# Recognition of a KTSC domain by a helical minibinder

A phenylalanine on a β-strand, in the company of several tyrosines, gives an aromatic character to this site on the KTSC domain-containing protein from Mesorhizobium. Its partner here is a 93-residue minibinder. The structures and binding effects described, however reasonable they appear, are computed rather than measured.

Target sequence: MPSTAIRNIDYQPATRVLSVWFVPSGSRYDYEDVPPQVHAAFRKASAKGRFFNEHIRDRYKYHLVEQSHSS

Starting binder: LSEKERILRFIIALMRKYLSPATVRRLARLLRRRIRGGSGGVRRVVREARDAVKAAIDRRAAATGDEDEVREMRDDLYNFVVALHEFKMAIEQ

Computed backbone of the complex, before any changes:
């Protein structure tokens, strides 16, 4: 796998929150009101960074999820 | 390392793959100044770094006939842009 900036994603269908873990910092951001079909497409994308840039970045409200540092 | 410094380290690693050492030093210095409280201009520095790496990748892609290498370089660019966006988010928090 080429270098990647996105480590993992997760999705909560009941609240429509998409969680994205970024490789550079290790931080998690939660994106609000993401349609389930967008999450499904993101999960299937072979180039996660491209998908993020084209379909997620600057399209949804988000916030940093503060985390314990030891993980 | 702080969150901002971890992101900058990742950005520098990708810049080193494609840009001259002199250019990496210059852009890294500009980005690092934003960590230490250079509040204005982060969007411009991010754009400058993106454009420099994009131009370098475009030149290499035009010079190679290997589709797998081109795809890998394009993936590097996509991930670089994501990392720059994360840097901007962290600075603007």

Binder helix 1 lays Glu3, Arg6, Ile7 and Phe10 along the target loop from Val23 to Ser25. On helix 4, Val82, Glu86 and Met89 gather around the target's phenylalanine, Phe22, while Asn79 meets its N-terminal loop. Each trial modifies the best design so far, called the reference, and is compared with it.

## 1. Glu3→Leu and Asn79→Asp

With Glu3→Leu and Asn79→Asp, the modelled interaction gets weaker. Leu3 still touches target Ser25 but cannot make glutamate's hydrogen bond to Ser27. Asp79 keeps the hydrogen bond to the backbone of target Ala5 and loses the one to Ser3. Either loss could contribute, and the starting design remains the reference.

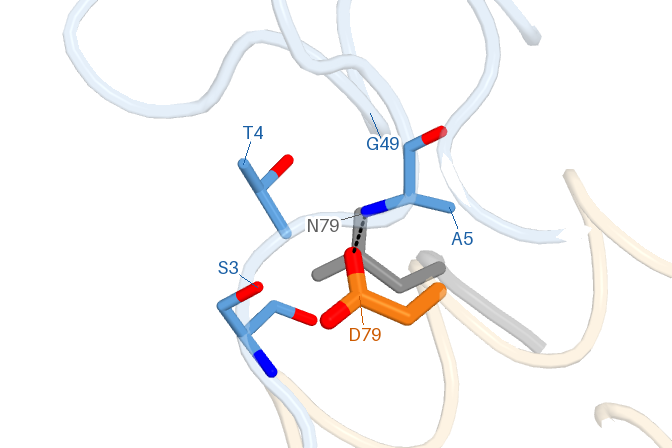
Asn79→Asp, with the old side chain in gray, the new one in orange, and target Ser3, Thr4, Ala5 and Gly49 in blue. Only one of the repeated predictions is pictured each time, with dashes for its possible hydrogen bonds; only those that persist from model to model count as bonds in the text.

## 2. Tyr78→Arg and Met89→Trp

Combining Tyr78→Arg and Met89→Trp on helix 4 makes the modelled interaction far weaker. In the reference, Tyr78 lies against target Gly49 and Arg50, and Met89 against Phe22, Tyr29 and Tyr62. The variant cannot be placed reliably. Repulsion between arginines and crowding by tryptophan are both plausible causes.

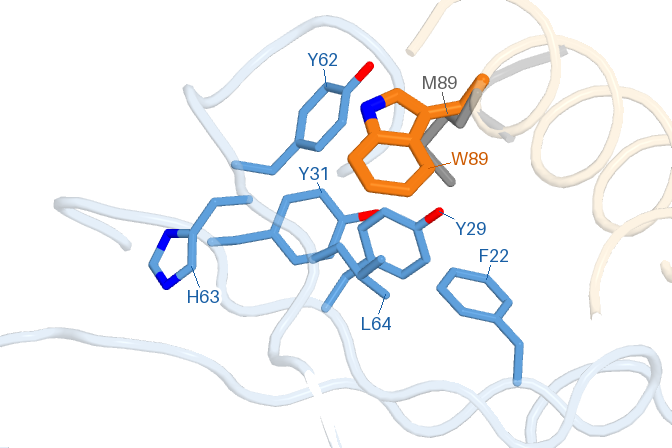
Met89→Trp, overlaid on the reference pose, with target Phe22, Tyr29 and Tyr62.

## 3. His85→Asn

His85→Asn strengthens the modelled interaction, and this variant becomes the reference. On helix 4, histidine touches target Phe52 and Arg57, whereas asparagine touches only Arg57. Nearby, binder Lys88 gains a salt bridge with target Asp58. The smaller amide may let the helix settle more comfortably against this loop.

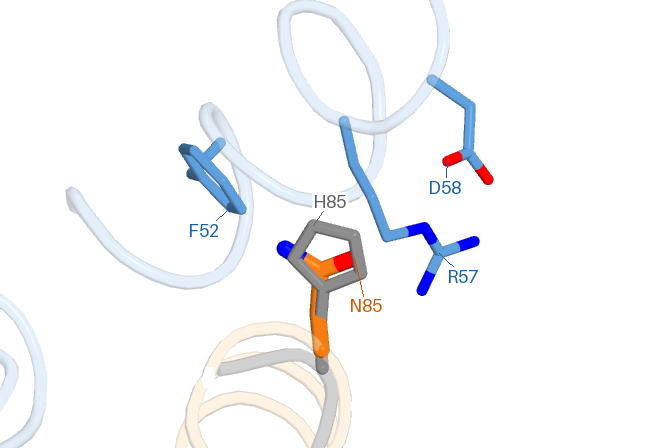
His85→Asn beside target Phe52, Arg57 and Asp58.

## 4. Glu3→Arg

Glu3→Arg leaves the modelled interaction about the same. Arginine keeps contact with target Ser25, reaches Leu64, and hydrogen-bonds to Tyr29 instead of Ser27, while binder Arg6 stops packing against Ser25. Gains and losses seem to cancel, and the substitution is not adopted.

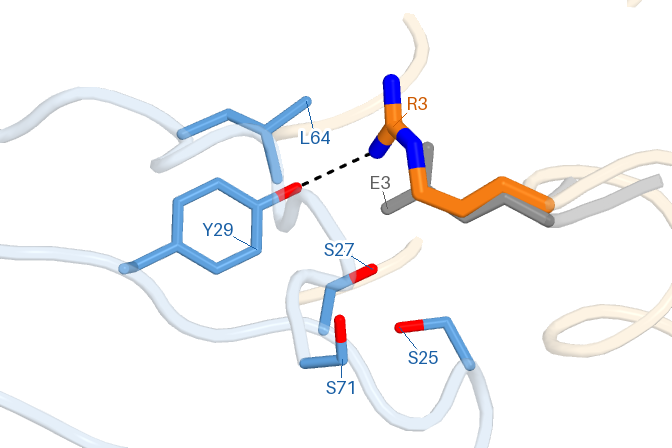
Glu3→Arg near target Ser25, Ser27, Tyr29 and Leu64.

## 5. Asp75→Ala

After Asp75→Ala, the modelled interaction is essentially unchanged. Neither side chain at this helix 4 position makes lasting contact with the target, which probably explains why removing the charge matters little. The reference keeps Asp75.

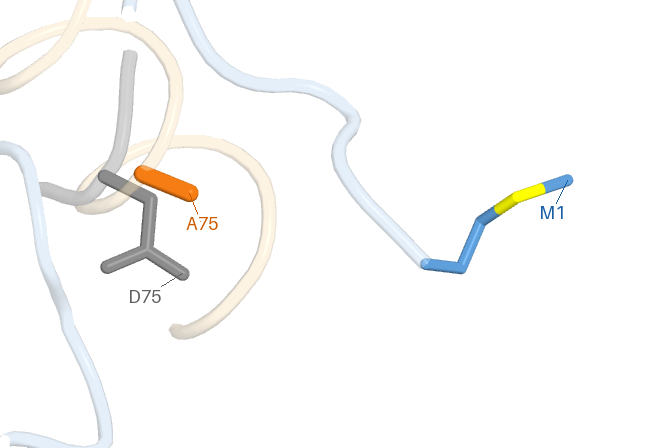
Asp75→Ala, shown with target Met1.

## 6. Glu86→Met

The substitution Glu86→Met weakens the modelled interaction sharply. Glutamate rests against target Phe22 and hydrogen-bonds to Ser25. Methionine retains the Phe22 contact and adds Pro24, but loses the hydrogen bond. Extra nonpolar contact appears to be poor compensation for a carboxylate paired with serine.

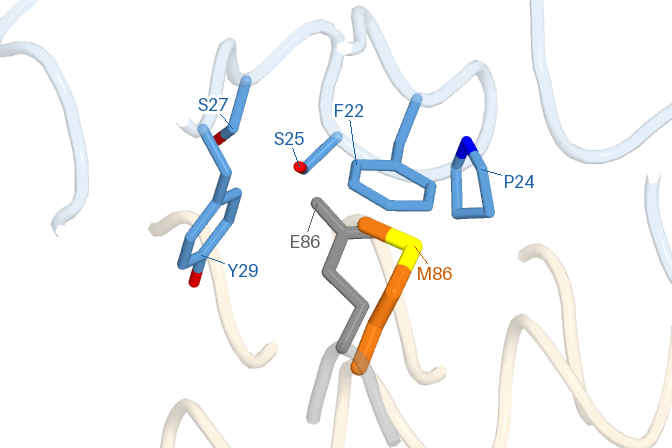
Glu86→Met with target Phe22, Pro24 and Ser25.

## 7. Ala61→Ile and Asn85→His

When Ala61→Ile accompanies Asn85→His, the modelled interaction gets weaker. Position 61, on helix 3, has no persistent target contact in either form. His85 again touches target Phe52 as well as Arg57. Given trial 3, histidine is the likelier cause, although isoleucine could have an effect within the binder.

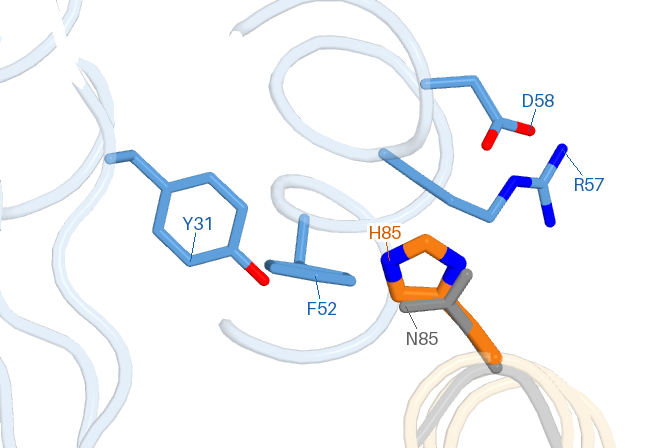
Asn85→His near target Tyr31, Phe52, Arg57 and Asp58.

## 8. Glu3→Arg and Phe10→Trp

Pairing Glu3→Arg with Phe10→Trp on helix 1 makes the modelled interaction stronger, and both enter the reference. Arg3 again reaches target Leu64 and hydrogen-bonds to Tyr29. Trp10 keeps phenylalanine's contacts with target Ala5 and Pro24 but loses Val23.

Because Arg3 alone changes little, tryptophan probably supplies the gain, perhaps jointly with arginine. Its broader ring may cover alanine and proline better, though the contacts alone do not show this.

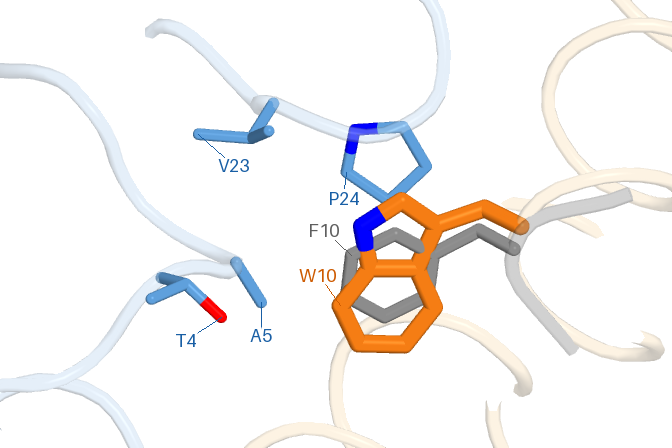
Phe10→Trp with target Thr4, Ala5, Val23 and Pro24.

## 9. Met89→Glu

With Met89→Glu, the modelled interaction becomes much weaker, and no dependable binding arrangement emerges. Methionine's flexible, nonpolar chain suits the rings of target Phe22, Tyr29 and Tyr62. A carboxylate there would presumably have to shed water without adequate compensation.

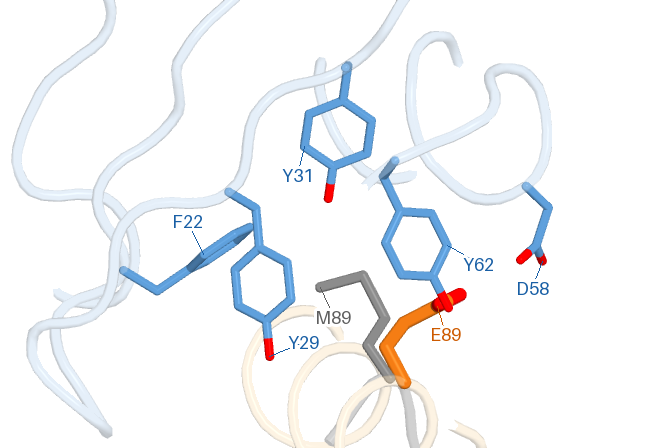
Met89→Glu, superimposed on the reference pose, among target Phe22, Tyr29 and Tyr62.

## 10. Trp10→Ile

Trp10→Ile greatly weakens the modelled interaction. Tryptophan spans target Ala5 and Pro24, but isoleucine reaches only Pro24. Binder Asn79 also loses its packing against target Ser3, and binder Val82 against target Ile6. A short, branched side chain seems unable to bridge the two loops as an aromatic ring does.

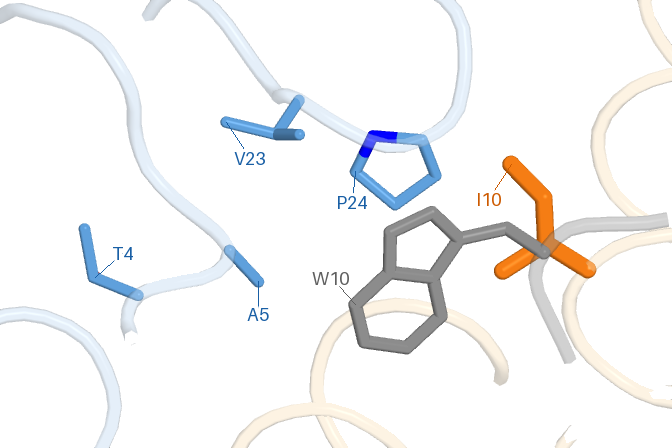
Trp10→Ile beside target Ala5, Val23 and Pro24.

## 11. Asn79→Asp and Asn85→His

Together, Asn79→Asp and Asn85→His yield a weaker modelled interaction. Asp79 exchanges the hydrogen bond to the backbone of target Ala5 for bonds to Ser3 and Thr4, while His85 regains target Phe52. The added contacts do not explain the decline, but the earlier comparisons at position 85 cast suspicion on histidine.

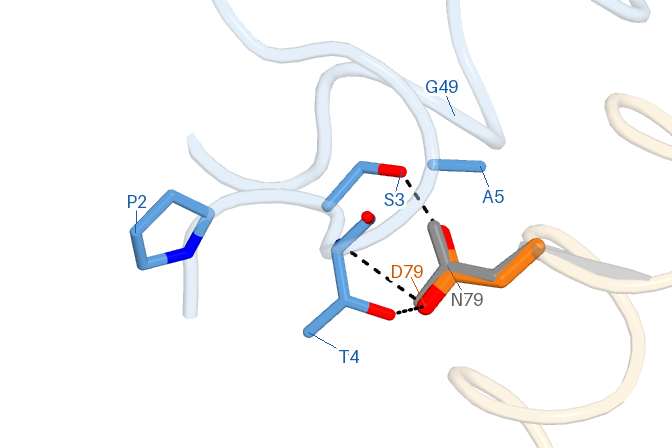
Asn79→Asp with target Pro2, Ser3, Thr4 and Ala5.

## 12. Asn79→Leu and Lys88→Ala

Introducing Asn79→Leu and Lys88→Ala leaves the modelled interaction far weaker. Leucine still lies against target Ser3, Thr4 and Ala5, but its side chain cannot hydrogen-bond to their backbone. Ala88 gives up what is now only a glancing contact with target Asp58. Elsewhere, binder Tyr78 gains a hydrogen bond to target Arg50, and binder Val82 loses target Ile6. An unsatisfied target backbone is a plausible cause, although neither substitution is isolated.

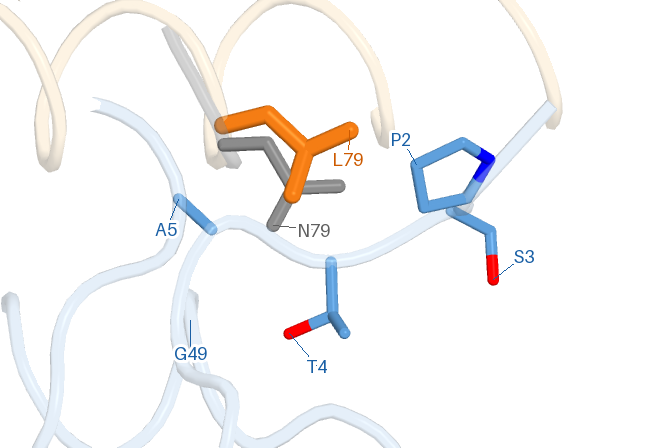
Asn79→Leu alongside target Ser3, Thr4 and Ala5.

## 13. Asn79→Asp

On its own, Asn79→Asp hardly alters the modelled interaction, so Asn79 stays. Aspartate packs against target Thr4 and Ala5 and hydrogen-bonds to Thr4 in place of the Ala5 backbone. One polar attachment can apparently replace another, which points to His85 as the liability in trial 11.

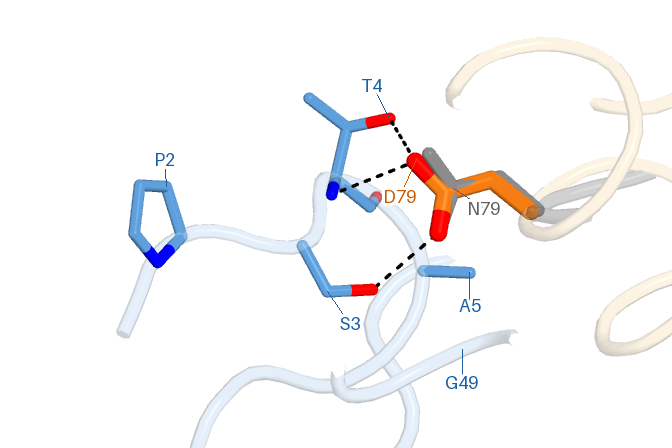
Asn79→Asp near target Ser3, Thr4, Ala5 and Gly49.

## 14. Val82→Ile

Val82→Ile makes the modelled interaction much weaker. Valine nestles among target Ala5, Ile6, Phe22, Gly49 and Phe52. Isoleucine keeps all these neighbours and adds Asn53. The hollow is probably already full, so even one extra methylene group may strain the fit.

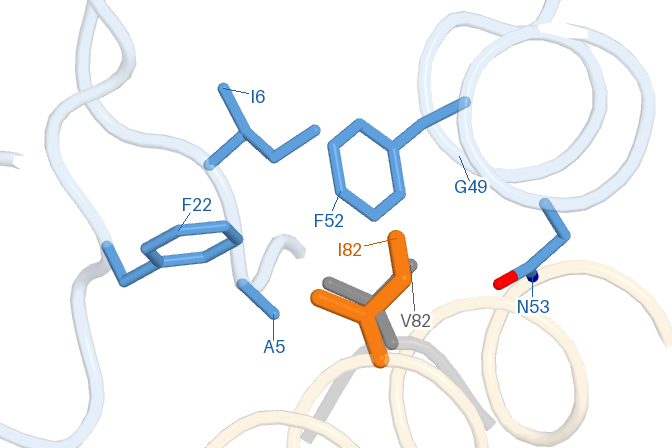
Val82→Ile among target Ala5, Ile6, Phe22, Gly49, Phe52 and Asn53.

## 15. Lys88→Asn

Following Lys88→Asn, the modelled interaction holds roughly steady, and the reference retains lysine. Only the marginal contact with target Asp58 disappears from this end of helix 4. That tolerance suggests Leu79 accounts for most of the loss in trial 12.

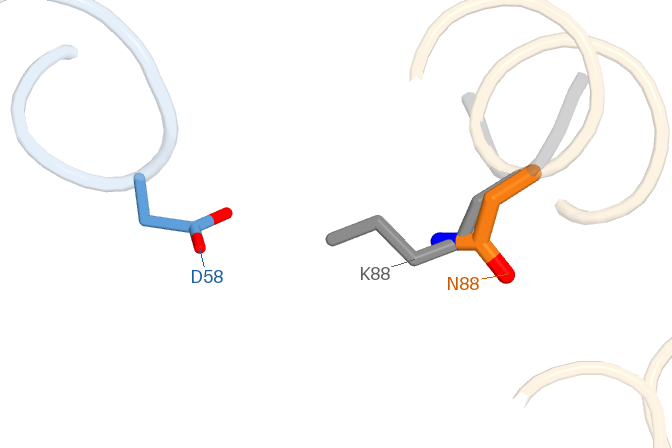
Lys88→Asn, shown with target Asp58.

## 16. Val82→Ala and Glu86→His

With Val82→Ala and Glu86→His, the modelled interaction weakens drastically, and the binder's placement becomes uncertain. Alanine may underfill the hollow beside target Phe22, and histidine may fail to reproduce glutamate's hydrogen bond to target Ser25. Their separate contributions are unknown.

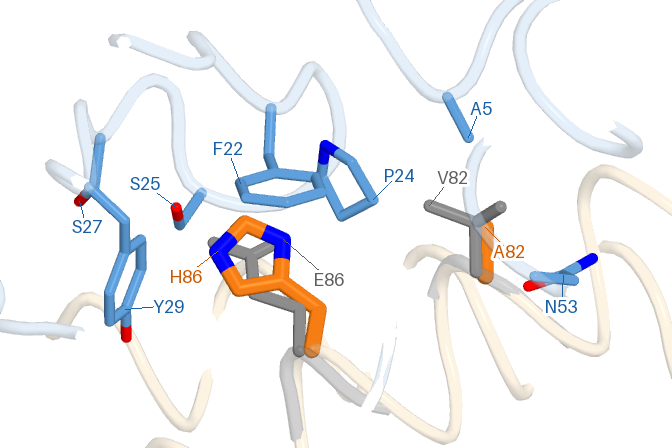
Val82→Ala and Glu86→His, overlaid on the reference pose, with target Ala5, Phe22 and Ser25.

## 17. Glu86→Tyr

Glu86→Tyr produces a far weaker modelled interaction, with no trustworthy geometry from which to read new contacts. The bulky ring probably cannot both fit against target Phe22 and reach Ser25 as glutamate does. Like methionine in trial 6, it lacks the carboxylate that seems to suit this position.

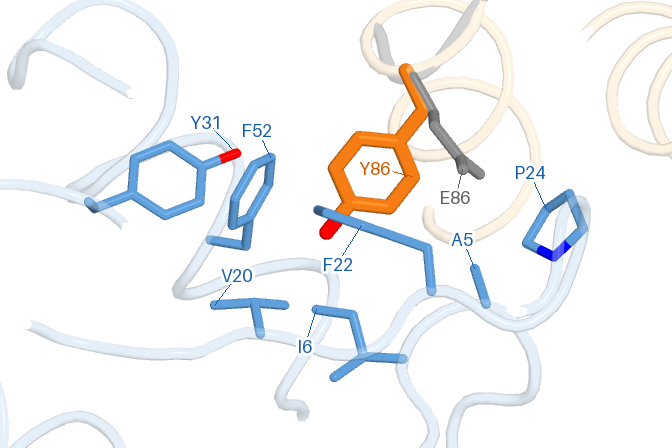
Glu86→Tyr, superimposed on the reference pose, near target Phe22, Pro24 and Phe52.

## 18. Tyr78→Asp

With Tyr78→Asp, the modelled interaction gets stronger, and the substitution is kept. Both residues lie against target Arg50 and hydrogen-bond through their backbone to Asn53, so the contacts alone do not explain the gain. Attraction between the new carboxylate and Arg50 is a reasonable inference, consistent with the poor showing of the pair containing Arg78 in trial 2.

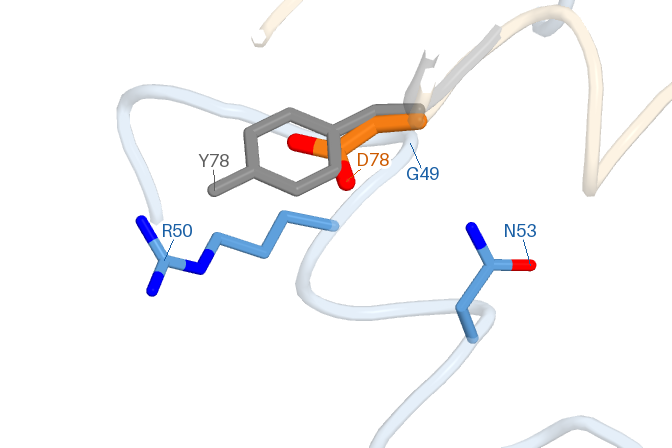
Tyr78→Asp beside target Gly49, Arg50 and Asn53.

## The resulting design

The best design is that of trial 18, which carries Glu3→Arg, Phe10→Trp, Tyr78→Asp and His85→Asn. Its modelled interaction is far stronger than the starting binder's, and its interface is predicted with confidence.

Final binder: LSRKERILRWIIALMRKYLSPATVRRLARLLRRRIRGGSGGVRRVVREARDAVKAAIDRRAAATGDEDEVREMRDDLDNFVVALNEFKMAIEQ

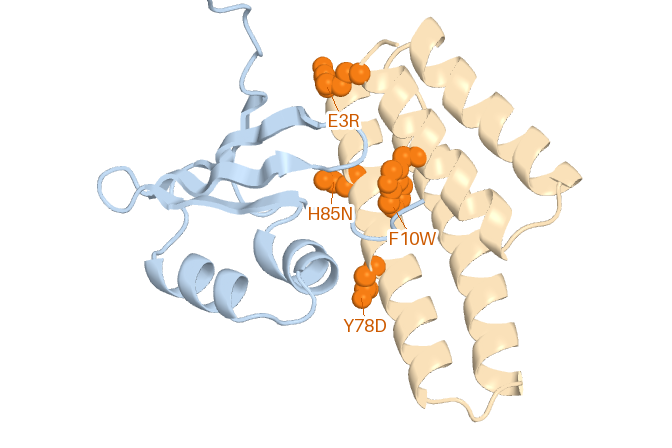
The whole final complex, with the target in pale blue, the binder in pale orange, and side chains that differ from the start as orange spheres.

## What the target asks of a binder

Around target Phe22, the predictions favor a closely fitted trio on helix 4: compact, nonpolar Val82, hydrogen-bonding Glu86 and flexible Met89. On helix 1, they favor a broad aromatic ring at position 10 to span target Ala5 and Pro24.

At the edges, the predicted preference is for small polar residues: aspartate at 78 near target Arg50, asparagine or aspartate at 79 against the N-terminal loop, and asparagine at 85 beside Arg57. Binder position 3 accepts glutamate or arginine, while 75 and 88 tolerate the single substitutions tried.

The predictions argue against extra bulk at 82, loss of the carboxylate at 86, negative charge at 89, isoleucine at 10, histidine at 85 and, less certainly, a nonpolar side chain at 79.